# Minibinder substitutions against a bacterial putative enoyl-CoA hydratase 1

Target sequence: MSQQQRVEEIRQFYESGLVSDWHTAEQENINQFGRATGDEDWLHTDPERAARESPFSGTIAFGFWTIAMLTHLSRQAAGQDYPEGAQFGINYGFDRLRMMAPVRVGKRIRCHIRLLDVTPRGDSRILVKTENTIEIEGEEKPALVAEWLVMMFYPEQTG

Starting binder: MKKEYWVDLEEMSIEDIEDLLFEFSQSGRIYERYLKERFGDDKEAKAEFKKAILEVLERKKRER

Modelled complex:
């Protein structure tokens, strides 16, 4: 595939936008994340105390847990790991990331994805930027909006 | 007679209440500090604030 054909495949991959299935923020996963990242504050990891004392009447996810969910939710939304012909993609960072609302444990989230830009880089790479909005079920304000960069790697052109 | 904290919430905009909740969502320490500064050791006032903030926000959104 030429770089031009690869760009077109990526545009088709995102053509109508992608939406993940709903995902429930589970207390066990939040606790595991807290242990792994060294942050076990009671507001996130202590459901009995949070039920009594939290302004949310329960625990909430870490903001960074919600960011980390982008990889799972985007794969789920696409139904496949990569566009046609791509070998793999790497997390290349963000141009913009805004956390906007907390995710209460027990609530469902899903990600809405639309393509913002597709830029060939050399003969075998394509930089892809998507806008990712993590919706919280029943809430107007999203948990976050992210302009996420993924570098897609393709087989080198041999001539 | 309404408690003082209810008067403050009723005077806040939806956006201001949402910003306050977002601050509280950063850590339990931030929320605890806010409660201590505002209510001291008054456990009843803290419990009522916990109940009130989401209720007032949701009511204001319905009336918008």
């Amino acid at each position: 595939m030429s770089q031009q054909q690869r760009v077109e495949e990526i545009r088709q991959f995102y053509e109508s936008g992608l939406v993940s299935d709903w995902h429930t923020a589970e207390q066990e996963n939040i606790n595991q994340f807290g242990r792994a990242t060294g942050d076990e504050d009671w507001l996130h990891t202590d459901p009995e105390r949070a039920a009594r004392e939290s302004p949310f009447s329960g625990t909430i996810a870490f903001g960074f847990w919600t960011i980390a969910m982008l990889t799972h939710l985007s794969r789920q939304a696409a139904g496949q790991d990569y566009p046609e012909g791509a070998q793999f993609g790497i997390n290349y960072g963000f141009d913009r990331l805004r956390m906007m609302a907390p995710v209460r444990v027990g609530k469902r989230i899903r990600c809405h994805i639309r393509l913002l830009d597709v830029t060939p880089r050399g003969d075998s790479r394509i930089l892809v930027k998507t806008e990712n909005t993590i919706e919280i079920e029943g809430e107007e304000k999203p948990a976050l909006v992210a302009e996420w960069l993924v570098m897609m790697f393709y087989p080198e052109q041999t001539g | 007679m309404k408690k003082e904290y209810w008067v403050d919430l009723e005077e806040m905009s939806i956006e201001d209440i949402e910003d306050l909740l977002f601050e509280f969502s950063q850590s339990g320490r931030i929320y605890e500090r806010y409660l201590k500064e505002r209510f001291g050791d008054d456990k009843e006032a803290k419990a009522e604030f916990k109940k009130a903030i989401l209720e007032v926000l949701e009511r204001k959104k319905r009336e918008r």

Every structure and outcome here was predicted by computation, not measured in a laboratory.

## Step 1: Phe24→Arg and Glu32→Lys

Carrying Phe24→Arg and Glu32→Lys, the binder was predicted to bind far worse than the starting design. Phe24 had rested on the target's Pro55, while Glu32 had hydrogen-bonded to its Trp42 and formed a salt bridge with its Arg49. The variant could not be placed reliably, perhaps because it lost that pairing and put a charge beside proline.

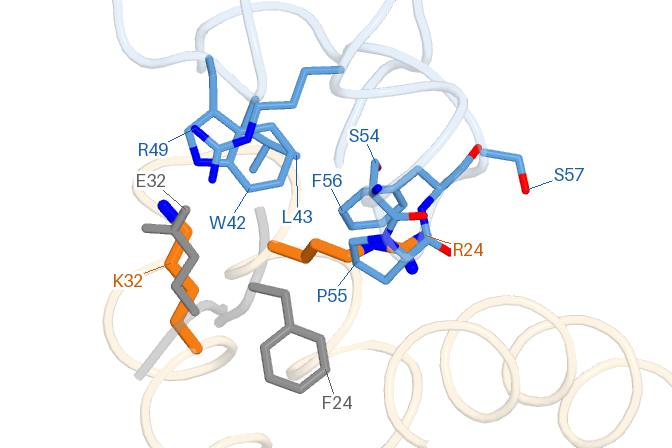
Glu32→Lys and Phe24→Arg overlaid on the earlier pose, with old side chains gray, new ones orange and target residues, including Trp42, Arg49 and Pro55, blue. Each close-up shows one of several predicted models, with close polar atoms joined by dashes; the text follows the consensus of the predictions, so the two can differ.

## Step 2: Glu18→Asp and Ile53→Leu

With Glu18→Asp and Ile53→Leu, the modelled complex held together about as before. The shorter Asp18 only grazed the target's Lys141, where Glu18 had made a salt bridge, and Leu53 brushed the target's Pro55. The bridge therefore looked dispensable, but neither substitution was kept.

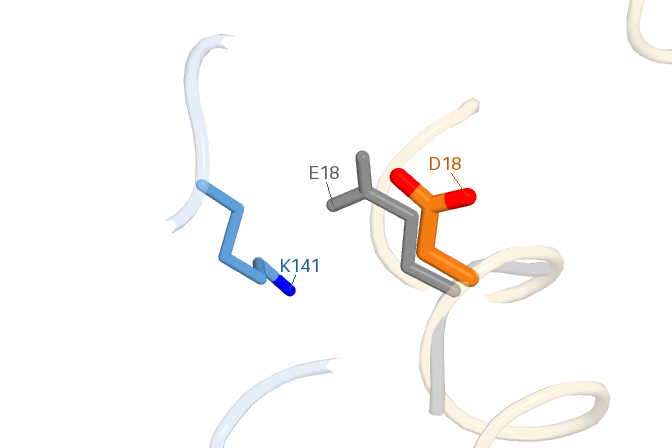
Glu18→Asp beside the target's Lys141.

## Step 3: Leu21→Arg and Glu32→Met

Our model suggested that Leu21→Arg with Glu32→Met severely hindered recognition of the target. No dependable pose emerged. Leu21, in helix 2, had lain against the target's Phe56, where a charge would probably be costly to bury. Methionine, like lysine earlier, could not replace Glu32's salt bridge.

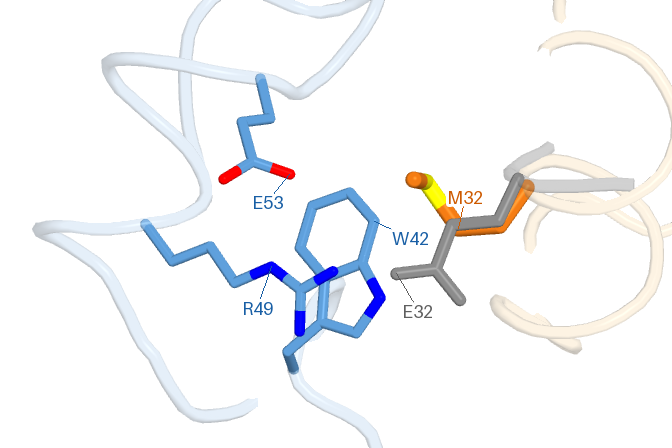
Glu32→Met overlaid on the earlier pose, near the target's Trp42, Arg49 and Glu53.

## Step 4: Phe22→Tyr and Tyr31→His

As a variant of the starting design, Phe22→Tyr with Tyr31→His was a weaker predicted binder, and its placement was uncertain. Phe22 had covered the target's Met99, Met100 and Ala101, and Tyr31 its Trp42 and Pro55. Both replacements were more polar, which may have suited these nonpolar surfaces poorly.

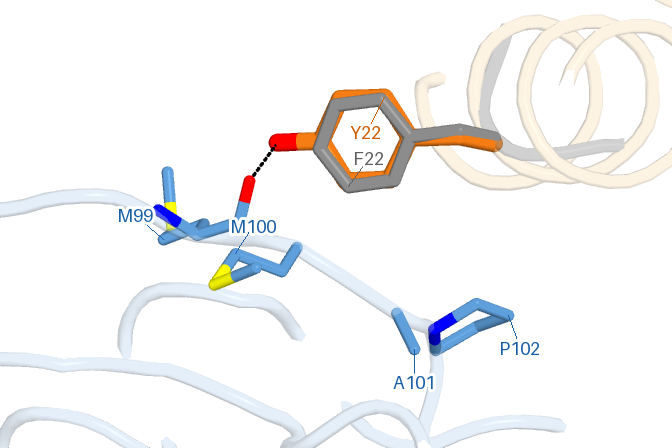
Phe22→Tyr beside target residues Met99 to Pro102.

## Step 5: Lys50→Tyr and Leu54→Tyr

Carrying Lys50→Tyr and Leu54→Tyr, the binder was expected to bind worse than the starting design. In helix 4, Lys50 had run along target residues Arg52 to Ser54 and hydrogen-bonded to the target's Ala51 backbone, while Leu54 had met its Phe56. Two bulky rings may have crowded this face, though the pose was too uncertain to tell.

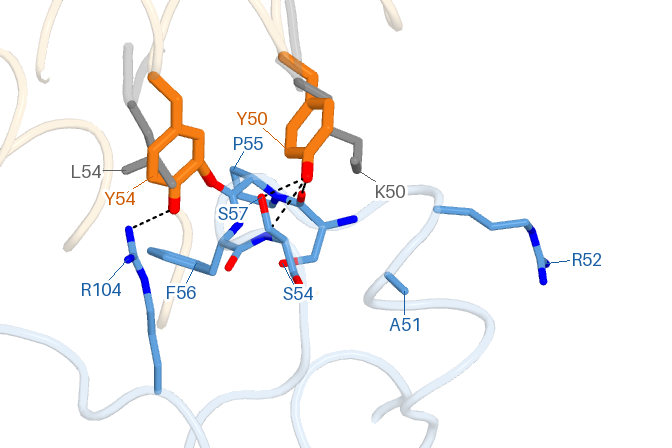
Lys50→Tyr and Leu54→Tyr near the target's Arg52, Ser54 and Phe56.

## Step 6: Glu18→Arg and Ser25→Asn

Owing to Glu18→Arg and Ser25→Asn, the predicted complex weakened sharply and had no trustworthy arrangement. Arg18 would bring a like charge toward the target's Lys141. Ser25 had nestled against the target's Phe56 and Pro102, where asparagine may have been too large. The starting design remained the best so far.

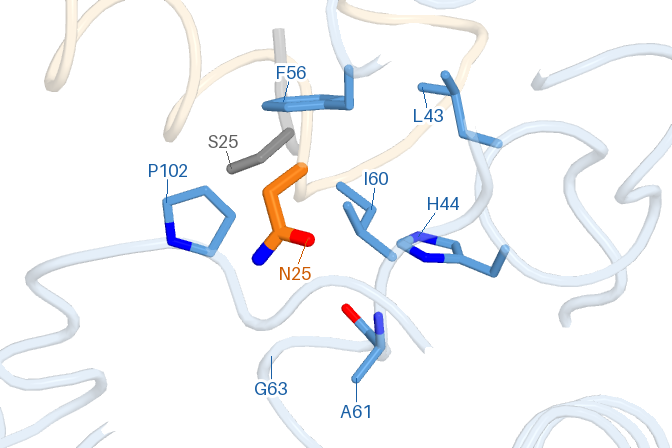
Ser25→Asn among target residues including Leu43, Phe56 and Pro102.

## Step 7: Phe22→Leu and Gly28→Ser

Our model suggested that Phe22→Leu with Gly28→Ser enhanced recognition of the target. Leu22 gave up the target's Met99 but still covered Met100 and Ala101. In helix 3, Ser28 kept glycine's backbone hydrogen bond to the target's Asp41, added hydrogen bonds to Asp41 and Trp42, and fitted against Trp42 and Leu43. These additions offered a plausible explanation, although serine was not tested alone. The pair became the best design so far.

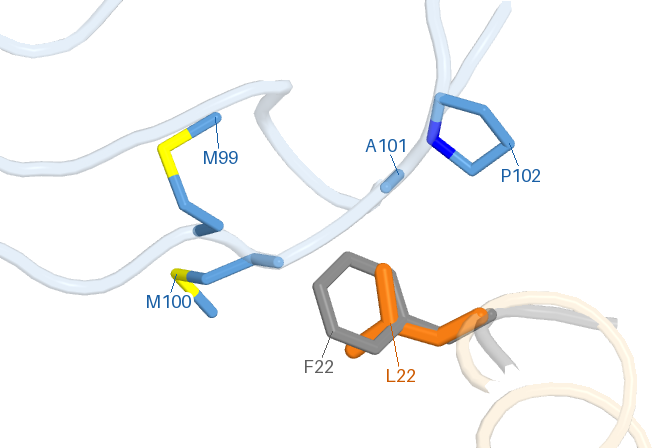
Phe22→Leu beside target residues Met99 to Pro102.

## Step 8: Phe24→Ile and Tyr31→Phe

As a variant of the best design so far, Phe24→Ile with Tyr31→Phe was a weaker binder in the prediction. Ile24 lost steady contact with the target's Pro55. Phe31 lay against the target's Trp42 and Pro55 but, lacking a hydroxyl, lost the hydrogen bond Tyr31 had by then formed to its Glu53 backbone. The binder's Lys50 also lost its hydrogen bond. Staying hydrophobic was apparently not enough.

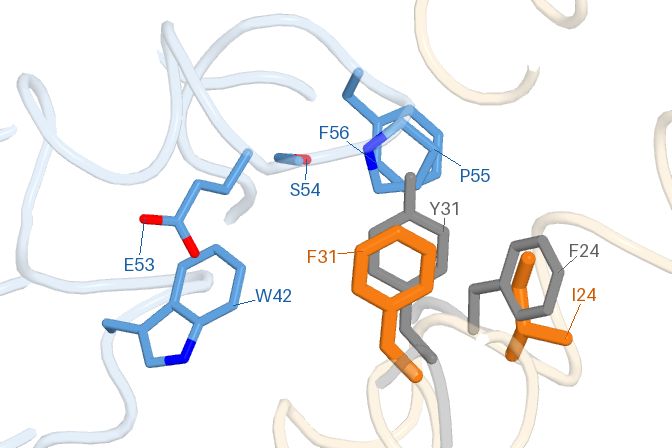
Tyr31→Phe and Phe24→Ile near the target's Trp42, Glu53 and Pro55.

## Step 9: Ser28→Lys and Tyr31→Leu

Carrying Ser28→Lys and Tyr31→Leu, the binder was predicted to bind far worse than the best design so far. It found no convincing position. Lysine might seem a good partner for the target's Asp41, but was probably too long for serine's niche, and leucine could not supply Tyr31's hydrogen bond.

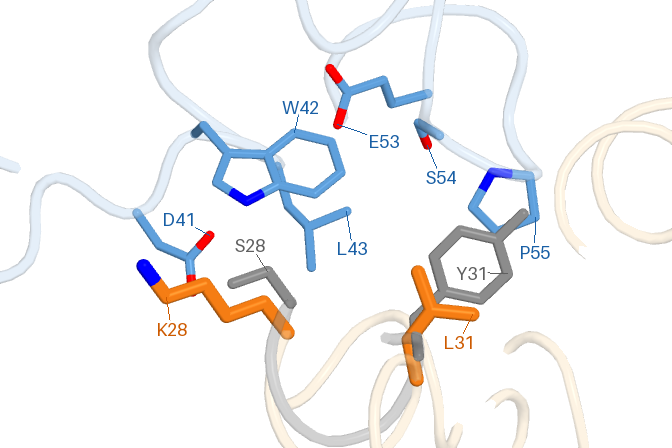
Ser28→Lys and Tyr31→Leu near the target's Asp41, Trp42 and Pro55.

## Step 10: Lys50→Ala and Leu54→Met

Owing to Lys50→Ala and Leu54→Met, the modelled complex strengthened. Ala50 dropped lysine's hydrogen bond and only skimmed target residues Glu53 to Pro55, while Met54 kept Phe56 but left Pro55. Elsewhere, the binder's Tyr31 reached the target's Trp42, Ile53 met Pro55, and Glu58 formed a salt bridge with Arg104. The binder's Glu32 also no longer sat near the like-charged target Glu53. Less bulk at position 50 may have let the helices settle better. Both substitutions were carried forward.

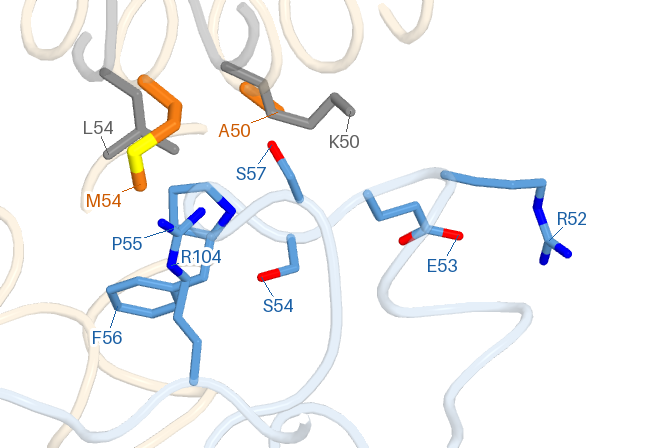
Lys50→Ala and Leu54→Met along target residues Arg52 to Ser57 and Arg104.

## Step 11: Leu22→Gly and Arg64→His

Our model suggested that Leu22→Gly with Arg64→His hindered recognition of the target. Glycine, which also tends to destabilize helices, left no side chain to cover the target's Met100 and Ala101. At the binder's C-terminus, His64 lost arginine's salt bridge with the target's Glu140. Either loss could have outweighed a new contact between the binder's Phe24 and the target's Phe56.

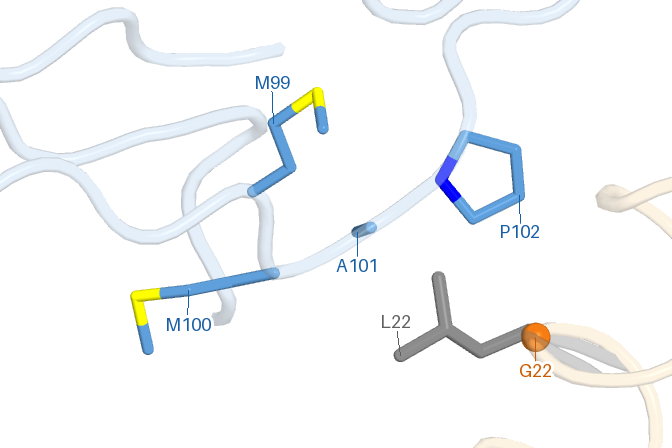
Leu22→Gly beside target residues Met99 to Pro102.

## Step 12: Ala47→Ile and Ile53→Val

As a variant of the best design so far, Ala47→Ile with Ile53→Val was a stronger predicted binder. Ile47 just reached the target's Arg52, where alanine had made no steady contact, and the smaller Val53 stayed on its Pro55. The binder's Phe24 gained the target's Phe56, and Ala50 settled against its Glu53. These modest shifts did not reveal which substitution helped, and both were kept.

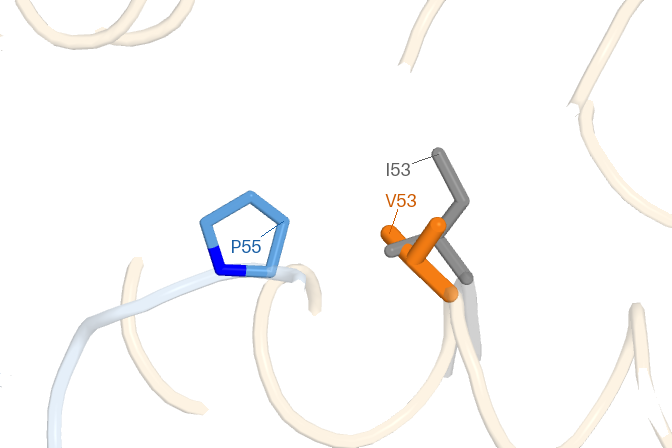
Ile53→Val beside the target's Pro55.

## Step 13: Ser28→Gly and Ile47→Ala

Carrying the reversions Ser28→Gly and Ile47→Ala, the binder was expected to bind worse than the best design so far. Gly28 retained only the backbone hydrogen bond to the target's Asp41, and Ala47 no longer reached its Arg52. The binder's Tyr31 lost its hydrogen bond and Ala50 and Val53 their packing, though Glu32 gained packing against the target's Trp42. This supported a role for serine without isolating it.

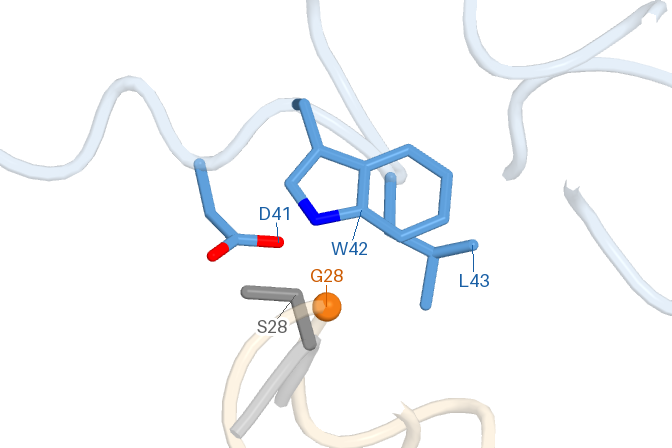
Ser28→Gly beside the target's Asp41, Trp42 and Leu43.

## Step 14: Asp19→Glu and Leu21→His

Owing to Asp19→Glu and Leu21→His, the computed complex weakened greatly, leaving no reliable pose. Asp19 had only brushed the target's Lys141, and glutamate preserved its charge. The likelier cause was putting polar histidine where Leu21 had covered the target's Pro55 and Phe56.

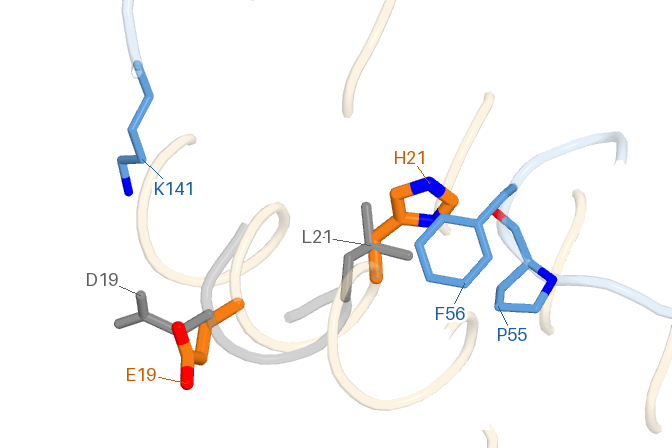
Leu21→His and Asp19→Glu overlaid on the earlier pose, near the target's Pro55, Phe56 and Lys141.

## Step 15: Leu21→Asp and Ala50→Thr

Our model suggested that Leu21→Asp with Ala50→Thr badly hindered recognition of the target. The binder's position was again unresolved. Like arginine and histidine, aspartate probably suited the target's Pro55 and Phe56 poorly. Branched threonine may also have fitted less well than Ala50 against its Glu53.

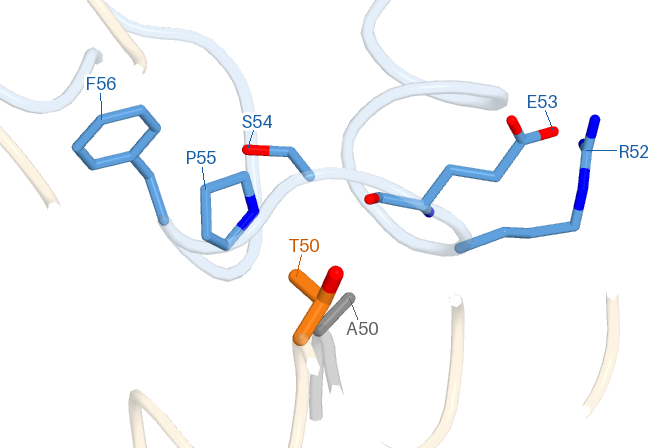
Ala50→Thr overlaid on the earlier pose, beside target residues Arg52 to Phe56.

## Step 16: Ser28→Phe and Tyr31→Leu

As a variant of the best design so far, Ser28→Phe with Tyr31→Leu was a much weaker predicted binder. Phe28 still touched the target's Asp41, Trp42 and Leu43, and Leu31 its Trp42 and Pro55, but both positions lost their hydrogen bonds. The salt bridge from the binder's Glu32 to the target's Arg49 disappeared too. Packing alone apparently could not replace these polar links.

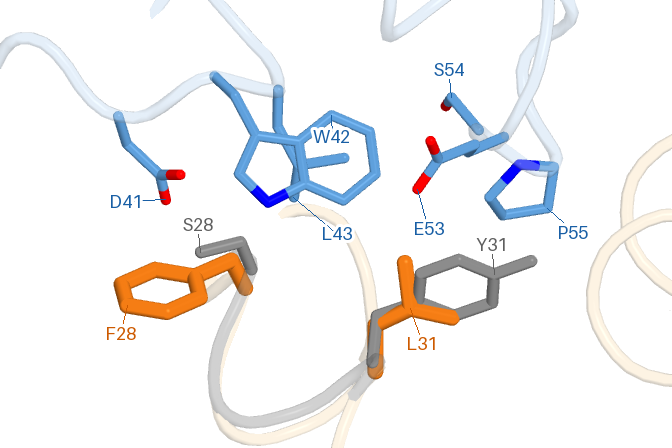
Ser28→Phe and Tyr31→Leu near the target's Asp41, Trp42 and Pro55.

## The final design

The best design overall came from step 12 and combined Phe22→Leu, Gly28→Ser, Ala47→Ile, Lys50→Ala, Ile53→Val and Leu54→Met. It was predicted to bind far better than the start, with a confidently modelled interface.

Final sequence: MKKEYWVDLEEMSIEDIEDLLLEFSQSSRIYERYLKERFGDDKEAKIEFAKAVMEVLERKKRER

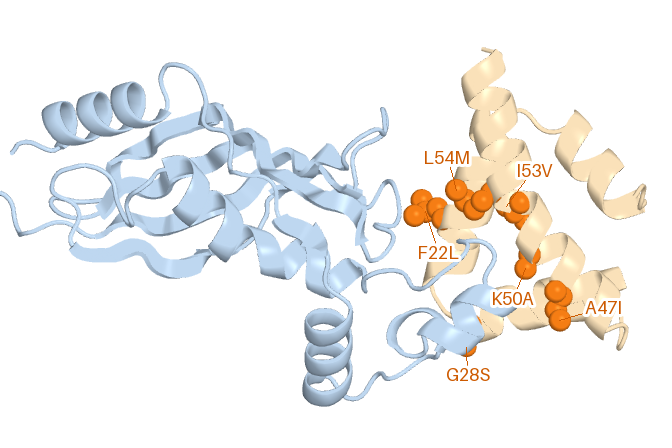
The whole final complex, with the target pale blue, the binder pale orange and side chains that differ from the start as orange spheres.

## What this target wants from a binder

Because substitutions came in pairs, preferences at single positions remained inferences. The predictions favored nonpolar cover for the target's Pro55 and Phe56, supplied by the binder's Leu21, Phe24, Val53 and Met54, with small Ser25 alongside and Leu22 over the target's Met100 and Ala101.

In helix 3 they favored precise polar partners: Ser28 for the target's Asp41, Tyr31 for its Glu53 backbone, and Glu32 for its Trp42 and Arg49. Alanine suited binder position 50, with Ile47 nearby. Salt bridges from the binder's Glu18, Glu58 and Arg64 to the target's Lys141, Arg104 and Glu140 completed the interface, though the first seemed optional.

The predictions argued against polar or charged residues at binder position 21, glycine at 22, added bulk at 25 or 28, tyrosines at 50 and 54, and replacing Phe24, Tyr31 or Glu32.